Scientist: The target is a DUF305 domain-containing protein: MRRAAIAVILSVLVAGCAKPDPPAAAEPVVSSTFNATDVAWLQLLIPMTEQALALLGSAPQRTSNAQVIQLAATMNGEHTAQLTQLRELLRRAGVPETDIHDGHDLPGIVTPDDLLIVNKTTGATFDRLFAEHVSDYLRQSVLVAKGEQTSGADRETKAFAVTMAKARTDELAELTKNGWL

The starting minibinder is: SKEEYFESIFNSYLQQALIGVKELAAKGGDTEEFKKQIAEVEKMKDEAKTAEEVQKAASKAFRLYQKIDKALQ

Here is the predicted structure of the unmutated complex.
Amino acid sequence: MRRAAIAVILSVLVAGCAKPDPPAAAEPVVSSTFNATDVAWLQLLIPMTEQALALLGSAPQRTSNAQVIQLAATMNGEHTAQLTQLRELLRRAGVPETDIHDGHDLPGIVTPDDLLIVNKTTGATFDRLFAEHVSDYLRQSVLVAKGEQTSGADRETKAFAVTMAKARTDELAELTKNGWL
Amino acid sequence: SKEEYFESIFNSYLQQALIGVKELAAKGGDTEEFKKQIAEVEKMKDEAKTAEEVQKAASKAFRLYQKIDKALQ
Repeated sequence: MRRAAIAVILSVLVAGCAKPDPPAAAEPVVSSTFNATDVAWLQLLIPMTEQALALLGSAPQRTSNAQVIQLAATMNGEHTAQLTQLRELLRRAGVPETDIHDGHDLPGIVTPDDLLIVNKTTGATFDRLFAEHVSDYLRQSVLVAKGEQTSGADRETKAFAVTMAKARTDELAELTKNGWL
Repeated sequence: SKEEYFESIFNSYLQQALIGVKELAAKGGDTEEFKKQIAEVEKMKDEAKTAEEVQKAASKAFRLYQKIDKALQ
């Protein structure tokens, strides 16, 4: 429910005041093209992706399986680019990031405790735990991207959810092809 | 805040669960248990007084959405 026109009414944005000369309310809070679903999706996907990247980055130090290392490297690059775009979209929505990585009880999140457990393993044990966590992450990220496509409002965010979901679906297919699922 | 984050997650996935129930009903699926679970999760959120209680409600809303999406497959 967009409110750019309302923001114009409320904001006498006369002077790009860069600092403490503020009106009582400093800035409009949410861009009129974004709805609550867009914001929730972006806020969920950012920590989900950050924590998965920590797992992906650990693979070269934990295994000599070339397929695992290559998959982790490819996903690391792709998901880093996706994270950059997710952050850009959240900034455009006018919503600050949250740094909530502990205590998540949501499917698909690689928790700090999960990462500690996996990073005590090597070789085939690492490969198995890595594949389990990566597949959960990919499946849940695709599921929540469908919710964004269905119920989001911001056109660019919805289009990105489509692109990201396709890329992550292809990655799930690669895990299956390699016999890890 | 942690509470605001989980309230955002709750609201989004509860709304998506409600949309999914409507879609399931339109396909002739059985929705009665899902409707009961939605009401239970809404009550859990309404009664929540701490960030941890909001988090629990959000987790249940998210898991309920997953179950409904699976039933739509």

Colleague: All structures and outcomes here are computed predictions, not measurements.

Scientist: Which way does the binder change Tyr5→Ser shift predicted affinity?

Colleague: Downward. Tyr5, on the binder's first helix, rests against the target's Gln43, Thr98, Ile100 and His104. The serine variant cannot be placed reliably, so lost packing is only a plausible explanation. The starting design remains the parent, the best so far, on which each step builds.

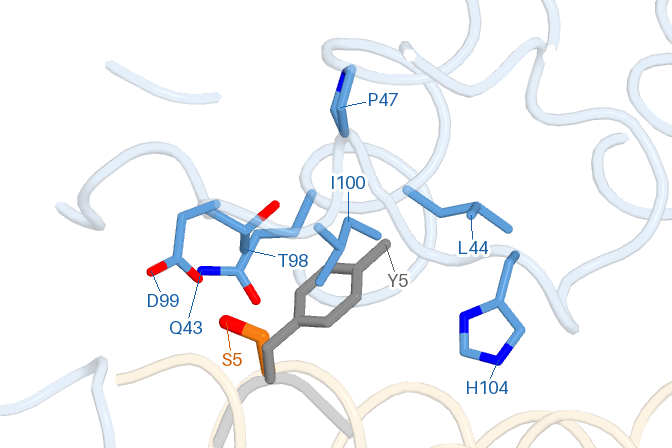
Tyr5→Ser, with the old side chain gray, the new one orange, and target residues including Gln43, Thr98, Ile100 and His104 blue. Dashes in these pictures mark polar contacts in a single prediction; the text follows the consensus of the predictions, so the two can differ.

Scientist: How does Tyr13→Trp rank against the parent?

Colleague: Below it in predicted binding. Tyr13, also on the first helix, meets the target's hydrophobic Leu44 and Val144. Tryptophan may be too bulky there, although the variant's pose is uncertain. Tyrosine stays.

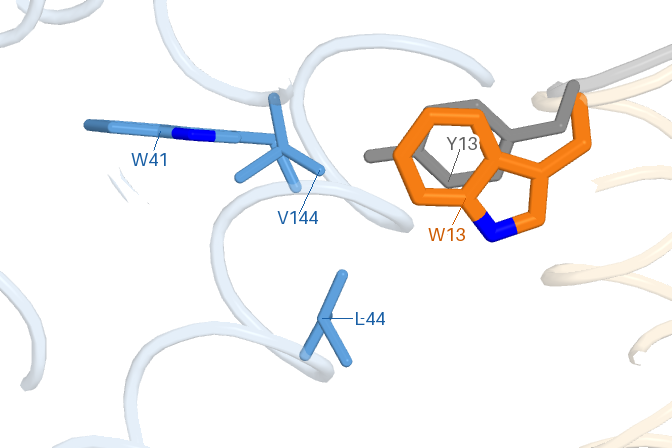
Tyr13→Trp overlaid on the parent's pose, near target Trp41, Leu44 and Val144.

Scientist: Does Tyr5→Gln hurt binding?

Colleague: Yes, it is predicted to, so the parent stands. Again no dependable pose emerges. A flexible, polar glutamine may be a poor substitute for the ring lying against the target's Ile100 and His104.

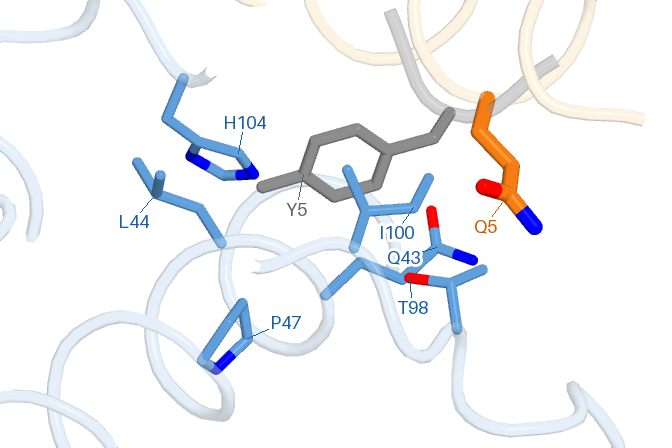
Tyr5→Gln overlaid on the parent's pose, near target Gln43, Thr98, Ile100 and His104.

Scientist: In which direction does Ser12→Phe move affinity?

Colleague: Sharply upward, by prediction. Ser12, on the first helix, only grazes the target's Thr37 and Ala40. Phenylalanine settles against both and reaches target Trp41, Val144 and Gly147, probably burying a largely nonpolar patch that serine leaves open. Binder Gln15 also gains a hydrogen bond to target Thr37. This becomes the parent.

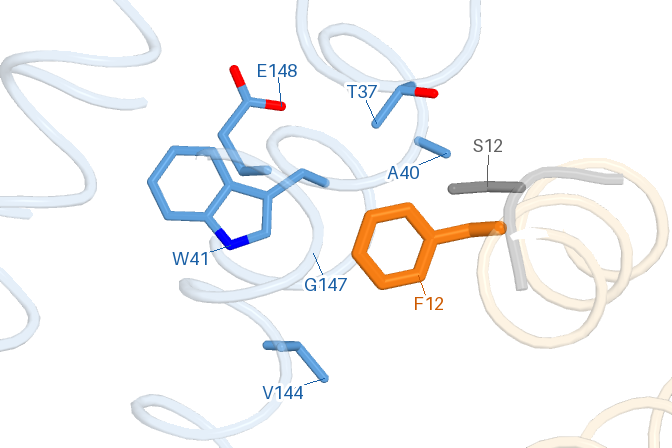
Ser12→Phe among target Thr37, Ala40, Trp41, Val144 and Gly147.

Scientist: Where does Phe6→Gly/Asp69→Leu rank?

Colleague: Far below the parent in modelled binding, so neither is kept. On the first helix, Phe6 touches target Ile100 and Leu106, whereas glycine makes no lasting contact. On the third, leucine preserves Asp69's contact with target Leu143 but loses its salt bridge to target Lys146. Either loss could matter, as could glycine's tendency to loosen helices; this step cannot separate them.

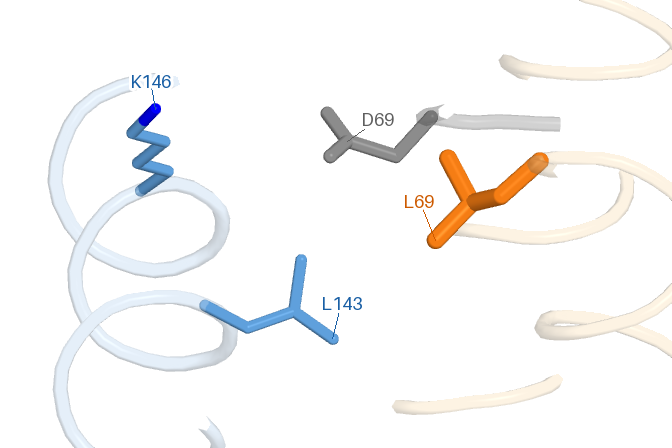
Asp69→Leu beside target Leu143 and Lys146.

Scientist: Does Tyr5→Ile weaken binding?

Colleague: Yes, predicted binding falls. In this parent, Tyr5 hydrogen-bonds to the target's His104 and Gln43 backbone. Isoleucine still fits against target Gln43, Thr98 and Ile100, but loses both bonds and no longer reaches His104. Packing alone seems insufficient here, and the change is dropped.

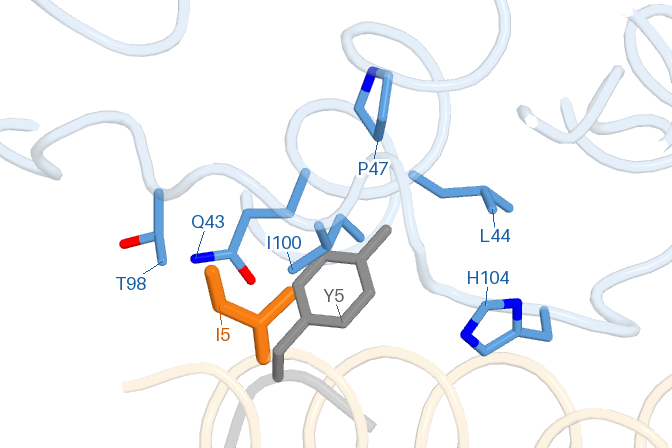
Tyr5→Ile near target Gln43, Thr98, Ile100 and His104.

Scientist: Which way does affinity go with Tyr65→Gln?

Colleague: It is expected to drop steeply. Tyr65, on the third helix, lies against target Leu143 and hydrogen-bonds to its backbone. Glutamine keeps some contact but loses the bond, suggesting that the rigid ring both covers the leucine and positions the hydroxyl. The parent is unchanged.

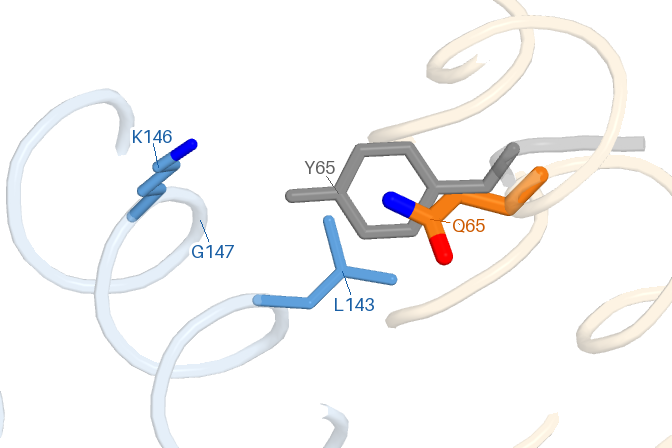
Tyr65→Gln beside target Leu143, Lys146 and Gly147.

Scientist: How does Tyr5→Thr compare with the parent?

Colleague: It ranks higher in predicted binding and is carried forward. Like isoleucine, threonine contacts target Gln43, Thr98 and Ile100 and gives up tyrosine's hydrogen bonds, but it forms its own with Thr98. A compact branch bearing a hydroxyl may be what suits this site. Serine and glutamine lack that combination, though their results come from an earlier parent. Binder Ser59 also gains a hydrogen bond to the target's Asp105 backbone.

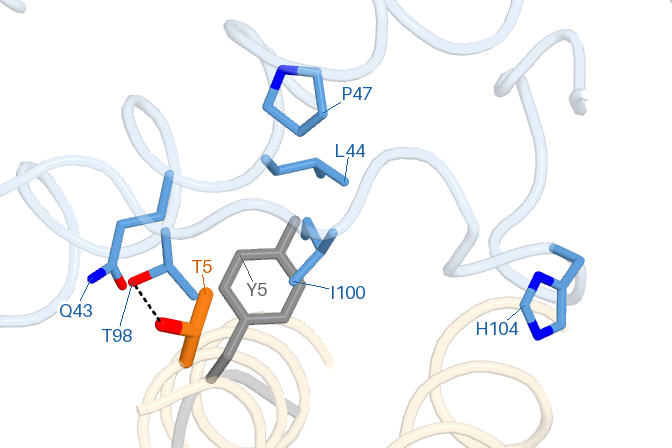
Tyr5→Thr near target Gln43, Thr98, Ile100 and His104.

Scientist: Does Tyr65→Lys hurt?

Colleague: Yes, computed binding suffers badly, so tyrosine stays. Lysine scarcely reaches target Leu143 and loses the backbone bond. Nearby, binder Gln66 loses its hydrogen bond to target Gln140, and binder Asp69 its contact with Leu143. The tyrosine may help seat this whole end of the helix.

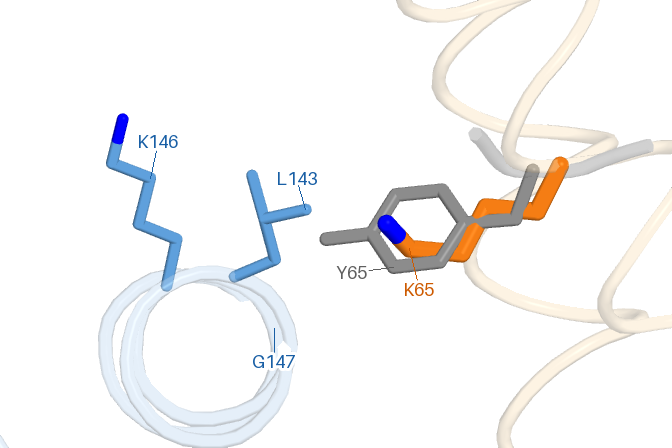
Tyr65→Lys beside target Leu143, Lys146 and Gly147.

Scientist: What shift in affinity is expected from Phe6→Asp?

Colleague: A downward one. Aspartate hydrogen-bonds to target His104 but gives up the ring's contacts with target Ile100 and Leu106. Binder Lys2 also loses its salt bridge to target Asp102. The new bond apparently cannot repay the lost hydrophobic contact, and Phe6 is retained.

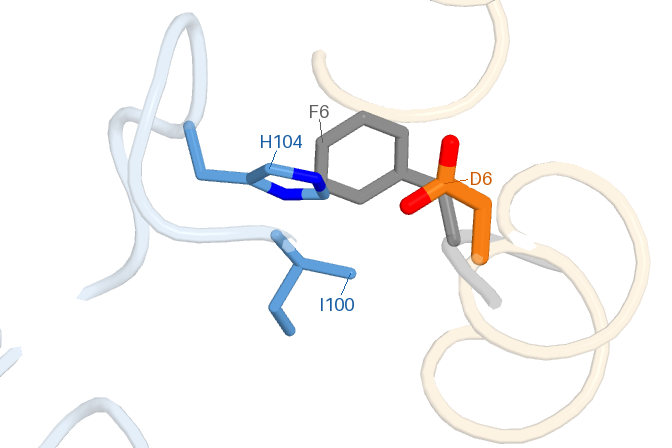
Phe6→Asp near target Ile100 and His104, with the parent overlaid on the variant's pose.

Scientist: Where should Phe12→Tyr be ranked?

Colleague: Below the parent in predicted binding. Tyrosine keeps all the ring's partners and adds hydrogen bonds to the backbones of target Val144 and Glu148, while binder Ile9 loses touch with target Leu106. These contacts don't clearly explain the decline; burying the hydroxyl may cost more than its bonds return. Phenylalanine stays.

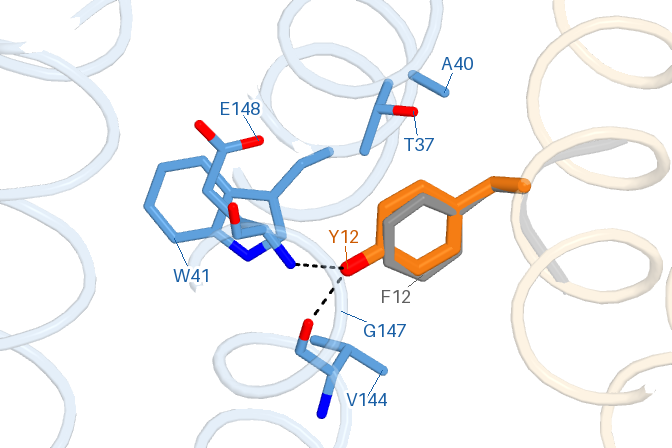
Phe12→Tyr among target Thr37, Ala40, Trp41, Val144, Gly147 and Glu148.

Scientist: Does Phe12→Lys impair binding?

Colleague: Yes, severely, according to the prediction, and it is set aside. There is no trustworthy pose, but a charged, flexible chain presumably suits the target's Ala40, Trp41 and Val144 much less than a nonpolar ring does.

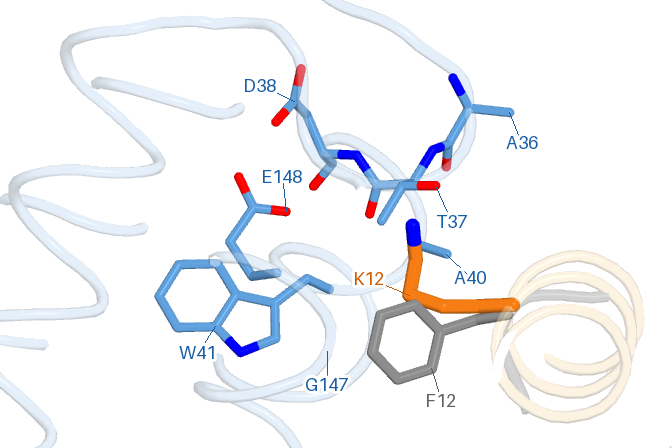
Phe12→Lys overlaid on the parent's pose, near target Thr37, Ala40, Trp41 and Gly147.

Scientist: Which way does Phe12→His/Phe62→Tyr move affinity?

Colleague: Far downward, in the prediction. Histidine puts a smaller, more polar ring where Phe12 meets the patch around target Trp41. Phe62, on the third helix, contacts target Pro107, Gln140 and Leu143, and tyrosine adds a hydroxyl there. With the pose uncertain and the changes paired, neither can be blamed alone. Both are dropped.

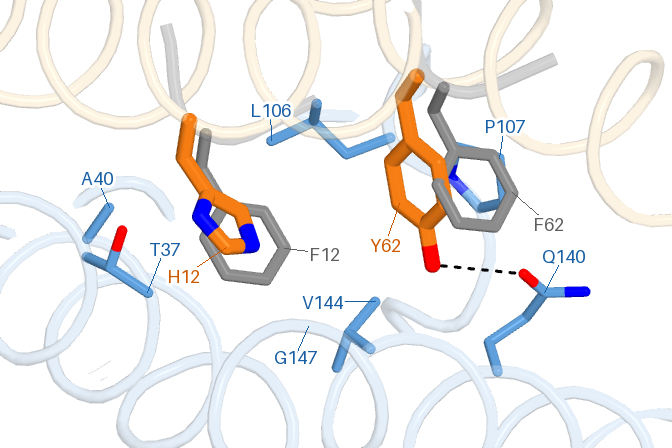
Phe12→His/Phe62→Tyr with target Thr37, Ala40, Pro107, Gln140 and Val144.

Scientist: How does Gln55→Ile rank?

Colleague: About level with the parent in predicted binding. Gln55, on the third helix, touches the target's loop at Gly103 and Leu106; isoleucine touches it at His104 and Leu106. That looks like an even trade, and the parent keeps glutamine.

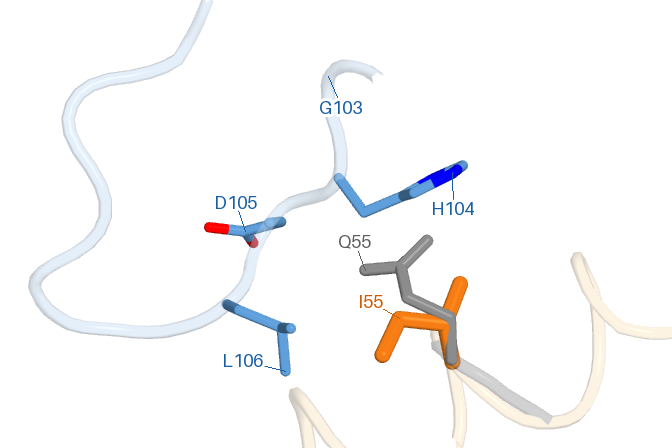
Gln55→Ile beside target Gly103, His104, Asp105 and Leu106.

Scientist: Does Gln16→His/Phe62→Gly hurt binding?

Colleague: No, it is predicted to help, and both changes are kept. On the first helix, His16 preserves glutamine's contact with target Gly147 and hydrogen bond to target Ser151, while adding a bond to the Gly147 backbone and packing against Ser151. Binder Gly62 only brushes target Pro107 and Gln140. Meanwhile, binder Tyr13, Gln15 and Ser59 gain hydrogen bonds to the target's Gln140, Ser151 and Leu106 backbone, respectively. Removing the phenyl ring may let the helices settle differently, but neither change can be credited separately.

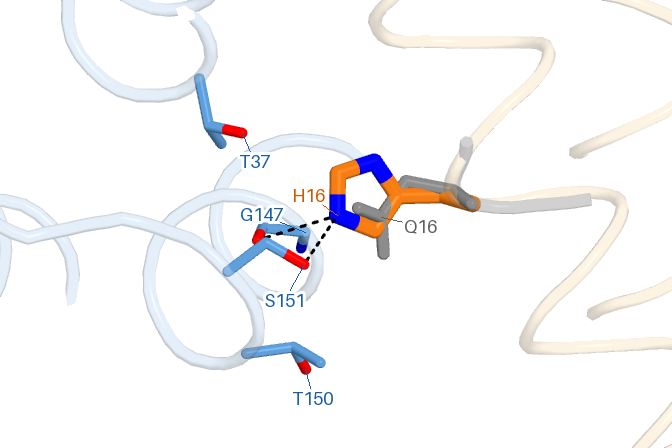
Gln16→His near target Thr37, Gly147, Thr150 and Ser151.

Scientist: Which design ranks highest overall?

Colleague: The one carrying Tyr5→Thr/Ser12→Phe/Gln16→His/Phe62→Gly, with a confidently modelled interface and predicted binding far above the start: SKEETFESIFNFYLQHALIGVKELAAKGGDTEEFKKQIAEVEKMKDEAKTAEEVQKAASKAGRLYQKIDKALQ

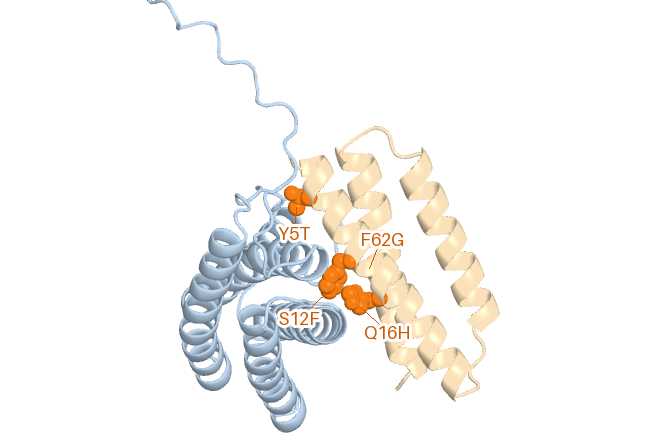
The final complex, with the target pale blue, the binder pale orange, and side chains that differ from the start as orange spheres.

Scientist: What does this target want from a binder?

Colleague: On the binder's first helix, the predictions favor phenylalanine at 12, covering the target's Ala40, Trp41 and Val144, and at 6, against target Ile100 and Leu106. They favor threonine at 5, which both packs and hydrogen-bonds at target Thr98, and tyrosine at 13, against target Leu44 and Val144.

On the third helix, they favor tyrosine at 65, gripping target Leu143 through its ring and hydroxyl. Binder Asp69's salt bridge to target Lys146 may contribute, while His16 and Gly62 in the binder are supported only as a pair. Position 55 accepts glutamine or isoleucine.

They argue against a small or charged residue at 12, or even an added hydroxyl on its ring, and against aspartate at 6, tryptophan at 13, glutamine or lysine at 65, and serine, glutamine or isoleucine at 5. An extra hydrogen bond does not by itself ensure better predicted binding.